The target was a polyketide cyclase from Pseudomonadota. Its site combined a short stretch of helix, a little exposed strand and several loops, with both nonpolar and charged side chains.

Target sequence: MSTDSQLEQNKAIVRDFFQKVFVEHEVDAGLLNFRPDYIQHNPMVPTGLEAVRAAFKQGIQNVSTEIKRIIAEGDLVVVHHHFKFDPASLGAAVIDIFRIENGKIAEHWDVMTPVPEKPNNNNSMF

Starting minibinder, 72 residues: GEVVLPVNPALAGRQYRPLRRELLREGLDANLAEAALFNAYMAAFSSGVEAEIVVDRTDDRLRVRIVLRPRR

Co-folded model of the target and the binder:
Amino acid sequence: MSTDSQLEQNKAIVRDFFQKVFVEHEVDAGLLNFRPDYIQHNPMVPTGLEAVRAAFKQGIQNVSTEIKRIIAEGDLVVVHHHFKFDPASLGAAVIDIFRIENGKIAEHWDVMTPVPEKPNNNNSMF
Amino acid sequence: GEVVLPVNPALAGRQYRPLRRELLREGLDANLAEAALFNAYMAAFSSGVEAEIVVDRTDDRLRVRIVLRPRR
């Protein structure tokens, strides 16, 4: 069972990853937050940290994201953020789930919903 | 007929608006065009390969596929 201090440390690990990769474009530094043997559950992402490194290095200059909220419970950190694959795109609402083990990201899941141009209600996805 | 629209995530800033215009011209509505672009870009981005959006229009249907081309 995680303490309040542990929950804040877990969130900080994930915030550092986001800051390093999506704001500073320091991919290698950001990925130091990951275990090399981390487990990936997104079926579009190949196994292994090298695949993630290559993917980020290929496209990081054109993508951006804005964290809307971070929640931690137990060993999990959940990030709700507005991801854009191109500055002109509407992007997507993304939920990333990270499991933290010994101060590193050990496991990752996500779900994504593209932001529609013509939504059926006036409430933002964020 | 079949229209093939290459998607290269390294050129995202240069390709997004022209690709969107082509999808709309082929008959996709705005939400479907955005979804097709999102899914094609994310598939190419996360997999490290190139993608194509393939639009096939017949008299009574519009079919959209995302095709991935593995690197050698």

Every structure and outcome here was predicted by computer, and none was measured. Each step changed the binder's parent sequence, meaning the best design up to that point. Target residues are always marked as such, and all others belong to the binder.

## Step 1: Val49Pro

With Val49Pro, the target was predicted to be held about equally tightly. The loop valine had made no steady contact and proline only grazed target Gln58, suggesting a peripheral position. The parent sequence was kept.

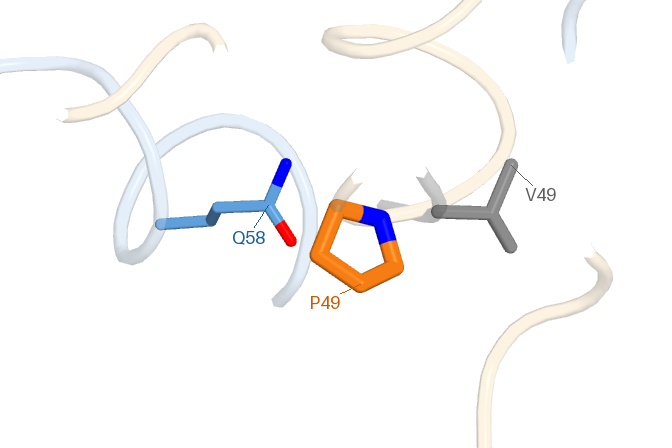
Val49Pro near target Gln58, with the old binder laid onto the new pose, the old side chain gray, the new one orange and the target blue. Only one of the repeated predictions is pictured each time, with dashes for its possible hydrogen bonds; the text follows the consensus of the predictions, so the two can differ.

## Step 2: Tyr16Thr and Ser46Val

The form with Tyr16Thr and Ser46Val was computed to perform better than the parent sequence. In helix 1, tyrosine had rested against target Phe85, Asp86, Ala88 and Ser89; threonine kept the last two contacts and hydrogen-bonded to target Asp86. In helix 2, serine had touched target Met44, while valine also reached target Val45, plausibly suiting that nonpolar patch. Neither change could be credited alone, and both were carried forward.

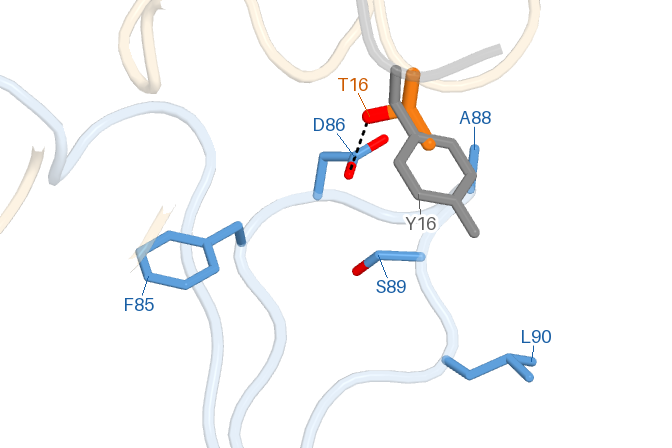
Tyr16Thr beside target Phe85, Asp86, Ala88 and Ser89.

## Step 3: Phe38Gln and Ala44Pro

The variant with Phe38Gln and Ala44Pro was predicted to bind far worse, and could not be placed reliably on the target. Phe38 had nestled among target Phe85, Gly91, Ala92, Met112 and Pro114, whereas Ala44 only brushed target Gln58. A polar amide in that hydrophobic hollow, a proline distorting helix 2, or both could have been responsible. The pair was dropped.

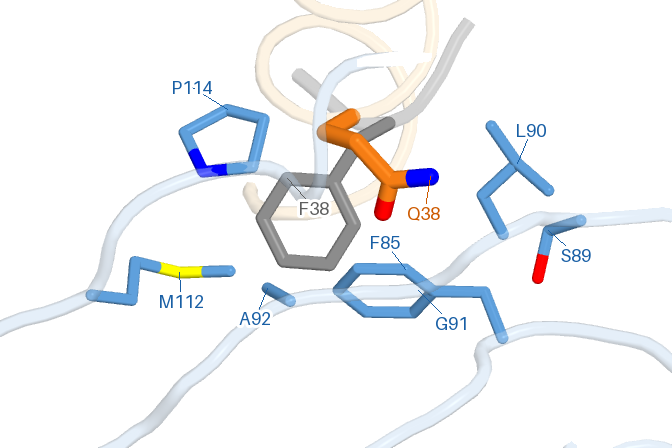
Phe38Gln among target Phe85, Ala92, Met112 and Pro114.

## Step 4: Met42Gln

Met42Gln was a probable impairment to modelled binding. From helix 2, methionine had lain against target Phe83, Phe85 and Met112, and glutamine retained only target Phe85. Its length is similar, so its polar tip was the likelier mismatch. Met42 stayed.

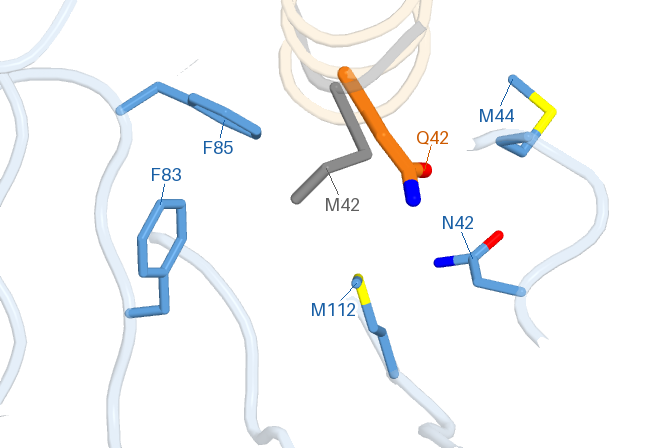
Met42Gln facing target Phe83, Phe85 and Met112.

## Step 5: Phe45Val and Val46Arg

Once Phe45Val and Val46Arg were introduced, the binder was expected to bind far more loosely, and no dependable complex emerged. In helix 2, Phe45 had spanned target Ala55, Phe56, Gly59 and Phe85, and Val46 had covered target Met44 and Val45. The pair removed a large ring and put a charge by a nonpolar patch, either of which may have hurt. Neither was kept.

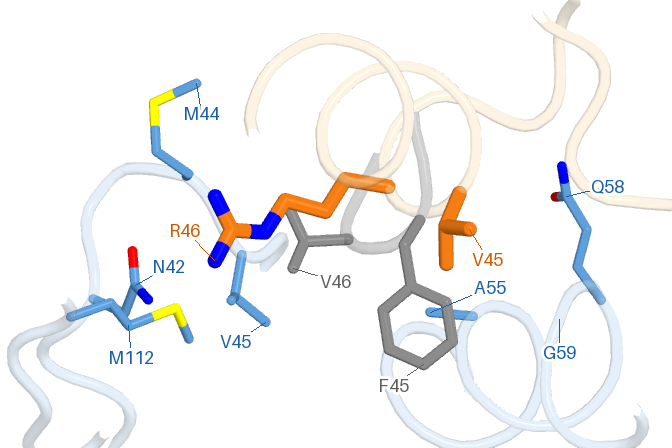
Phe45Val and Val46Arg near target Met44, Val45, Ala55 and Gly59.

## Step 6: Ala12Lys and Phe45Val

Ala12Lys with Phe45Val was predicted to be highly detrimental to binding, again leaving the pose uncertain. Ala12, in a loop, had touched target Phe85 and Asp86. Two large setbacks sharing Phe45Val suggested that valine was too short to replace the ring, although crowding by lysine could not be excluded. Both were discarded.

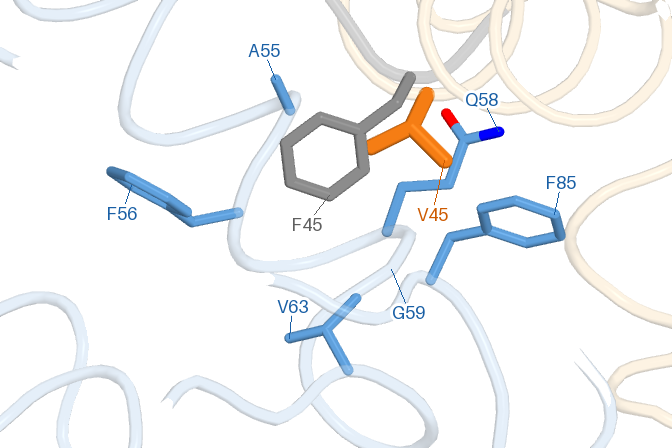
Phe45Val opposite target Ala55, Phe56, Gly59 and Phe85.

## Step 7: Arg20Lys

With Arg20Lys, the target was predicted to be held more tightly. In the parent sequence, this helix 1 arginine had hydrogen-bonded to the backbone of target Ala88. Lysine instead formed a salt bridge with target Glu117, a pairing that arginine had lost in step 2. As both are positive, the gain probably came from where the charge sat. Lys20 was carried forward.

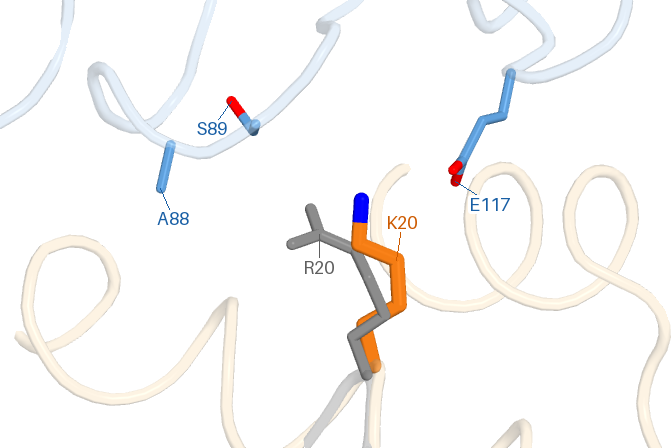
Arg20Lys with target Ala88, Ser89 and Glu117.

## Step 8: Thr16His and Val49Pro

The form with Thr16His and Val49Pro outperformed the parent sequence in the predictions. Histidine gave up threonine's hydrogen bond to target Asp86 but stayed against target Ala88 and Ser89. Meanwhile, target Asp86 gained a backbone hydrogen bond from Gly13 and contact with Tyr41. Position 49 still only skimmed target Gln58. Its neutral result in step 1 pointed toward histidine as the cause, though on a different parent sequence. Both changes were retained.

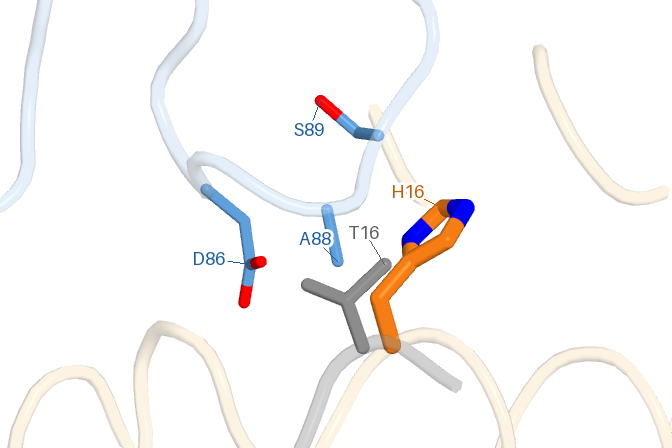
Thr16His beside target Asp86, Ala88 and Ser89.

## Step 9: Glu34Val and Tyr41Val

The variant with Glu34Val and Tyr41Val was computed to bind far worse, with no trustworthy placement. Glu34 had touched target Leu90 and hydrogen-bonded to its backbone, while Tyr41 had leaned on target Phe85 and Asp86. Valine offers neither a polar tip nor a broad ring, and its branching may also have strained helix 2. The parent sequence stood.

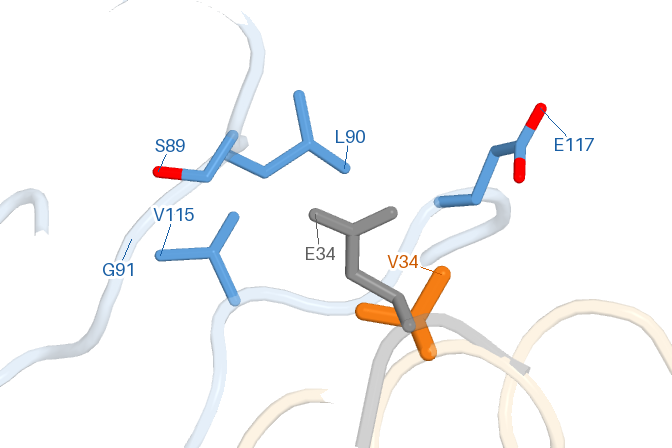
Glu34Val near target Leu90, Val115 and Glu117.

## Step 10: Leu68Pro

Leu68Pro was a probable improvement in modelled binding. Neither residue at this strand 3 position made steady contact with the target. Elsewhere, Val46 lost touch with target Val45, and Glu34 came near the like charge of target Glu117. These contacts did not explain the gain. Pro68 joined the parent sequence.

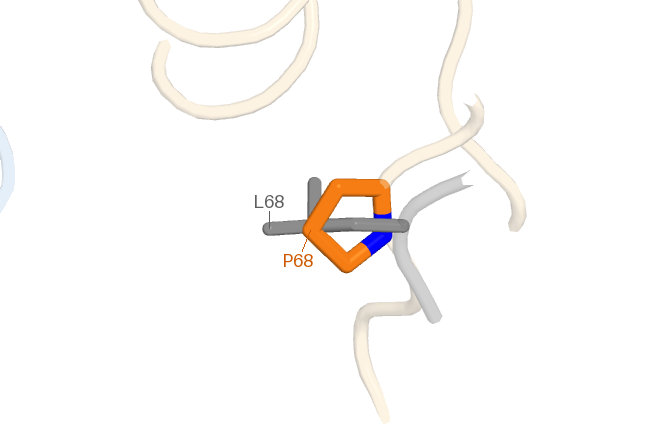
Leu68Pro, with no target residue close enough to draw.

## Step 11: Glu34Phe

Once Glu34Phe was introduced, the binder was predicted to bind far more loosely, and its position became uncertain. Phenylalanine could not reproduce glutamate's hydrogen bond to the backbone of target Leu90, and its bulk may have crowded that loop. Any relief from removing the charge near target Glu117 apparently fell short. Glu34 stayed.

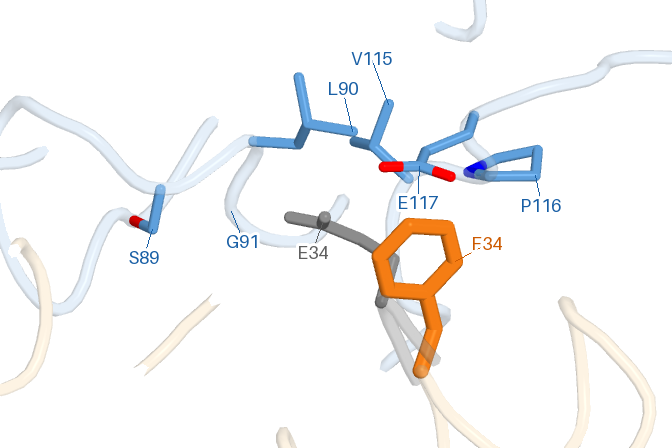
Glu34Phe near target Leu90, Gly91 and Glu117.

## Step 12: Glu34Leu and Tyr41Ile

Glu34Leu with Tyr41Ile was expected to be severely detrimental to binding, and gave no reliable pose. As in step 9, aliphatic side chains replaced both the hydrogen-bonding partner of target Leu90 and the ring against target Phe85. Making them larger brought no rescue, though their separate effects remained unknown. Both were dropped.

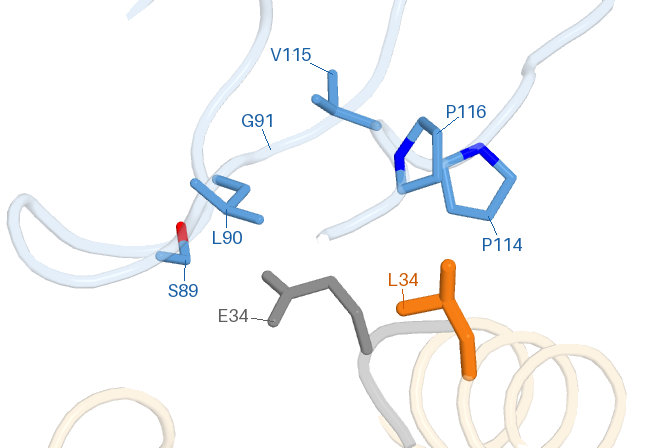
Glu34Leu near target Leu90, Pro114 and Val115.

## Step 13: Lys20His

With Lys20His, the target was predicted to be held more weakly. The salt bridge to target Glu117 became a hydrogen bond. Histidine is shorter and mostly uncharged, which supported the idea that a well-placed positive charge mattered here. Lys20 remained.

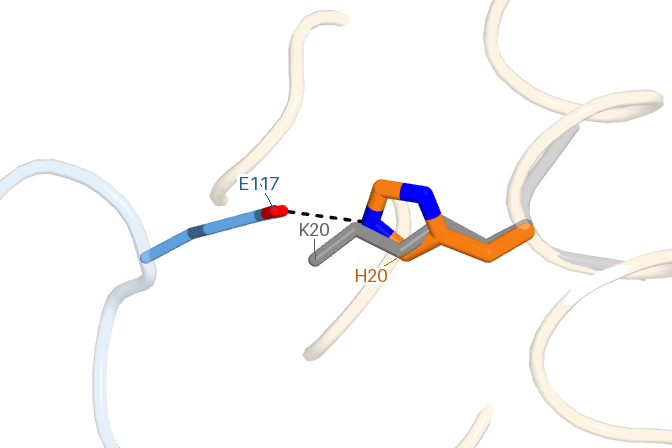
Lys20His facing target Glu117.

## Step 14: Glu34Asn

The Glu34Asn form was computed to perform worse than the parent sequence. Asparagine left target Leu90 and hydrogen-bonded instead to target Glu117 and the backbone of target Val115. Staying polar may have made it less damaging than phenylalanine, but the new bonds seemed not to replace glutamate's reach to target Leu90. It was not adopted.

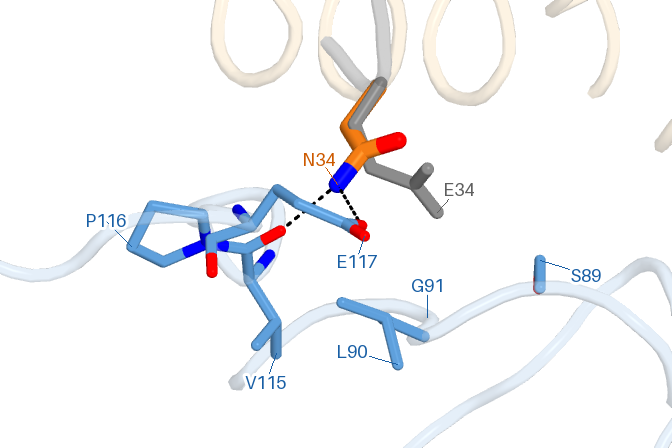
Glu34Asn among target Leu90, Val115 and Glu117.

## Step 15: Ala44Ser

The Ala44Ser variant was predicted to bind about equally well. Both residues made a backbone hydrogen bond from helix 2 to target Gln58, so the added hydroxyl apparently contributed little. Ala44 was kept.

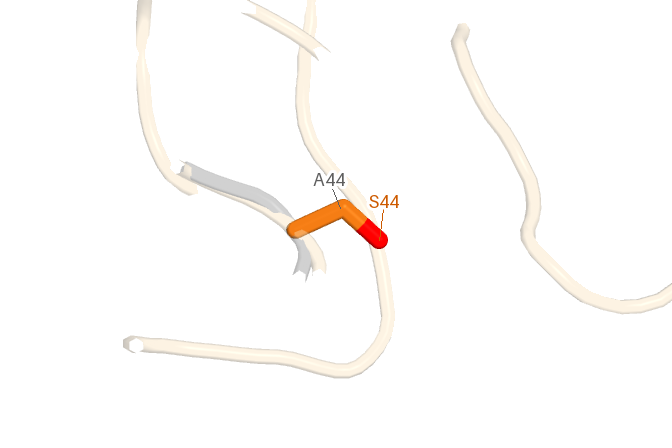
Ala44Ser, shown without target residues.

## Step 16: His16Gln

His16Gln was a large predicted impairment to binding. Glutamine lost histidine's contacts with target Ala88 and Ser89 and scarcely reached target Leu90. Gln15 also let go of target Asp86, as did Pro9 and Ala12 of target Asn62. Tyrosine, threonine and histidine had all rested on target Ala88 and Ser89, suggesting that this contact helped seat the region. His16 stayed.

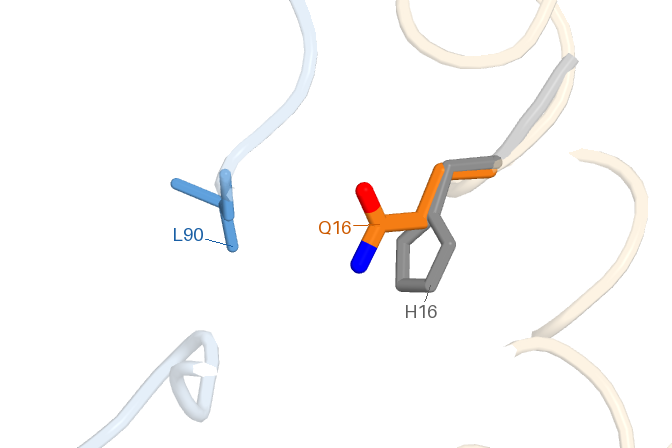
His16Gln near target Leu90, with the old binder laid onto the new pose.

## Step 17: Phe45Met

Once Phe45Met was introduced, the binder was expected to bind more loosely. Methionine still met target Gly59 and Phe85 but lost target Ala55, Phe56 and Val63. Being hydrophobic seemed insufficient without the ring's breadth. Phe45 was retained.

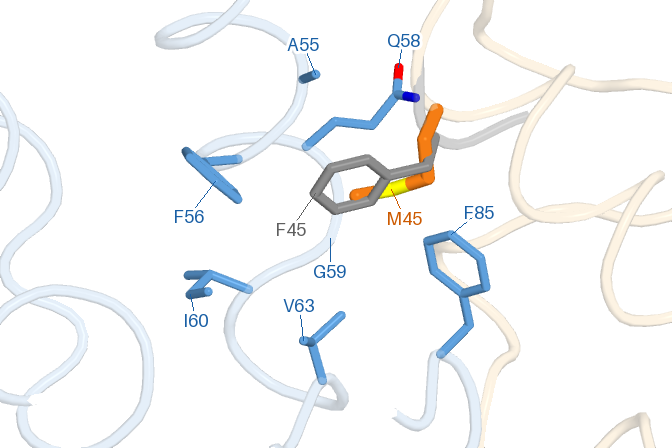
Phe45Met among target Ala55, Phe56, Gly59, Val63 and Phe85.

## The resulting design

The best design was the parent sequence from step 10, carrying Tyr16His, Arg20Lys, Ser46Val, Val49Pro and Leu68Pro. It was predicted to bind far better than the start, with a confidently modelled interface.

Final sequence: GEVVLPVNPALAGRQHRPLKRELLREGLDANLAEAALFNAYMAAFVSGPEAEIVVDRTDDRLRVRIVPRPRR

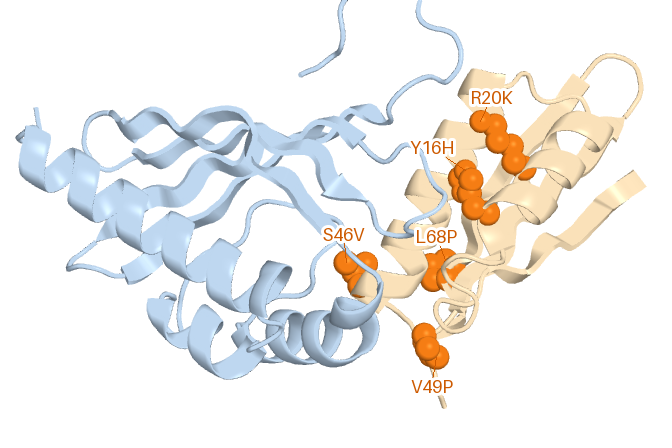
The whole final complex, with the target pale blue, the binder pale orange and side chains that differ from the start as orange spheres.

## What the predictions favored

The predictions favored a hydrophobic face on helix 2, with Phe38, Met42 and Phe45 gathered around target Phe85 and extending to target Met112 and the target helix. Single changes supported nonpolar Met42 and aromatic Phe45, while the evidence for Phe38, Tyr41 and Val46 came only from paired changes.

Around that core, they favored glutamate at 34 reaching the backbone of target Leu90, lysine at 20 pairing with target Glu117, and histidine at 16 resting on target Ala88 and Ser89. Serine at 44 and proline at 49 were tolerated, and proline at 68 helped for no evident reason. They disfavored smaller or polar replacements on the hydrophobic face, nonpolar residues or a shorter amide at 34, histidine at 20 and glutamine at 16.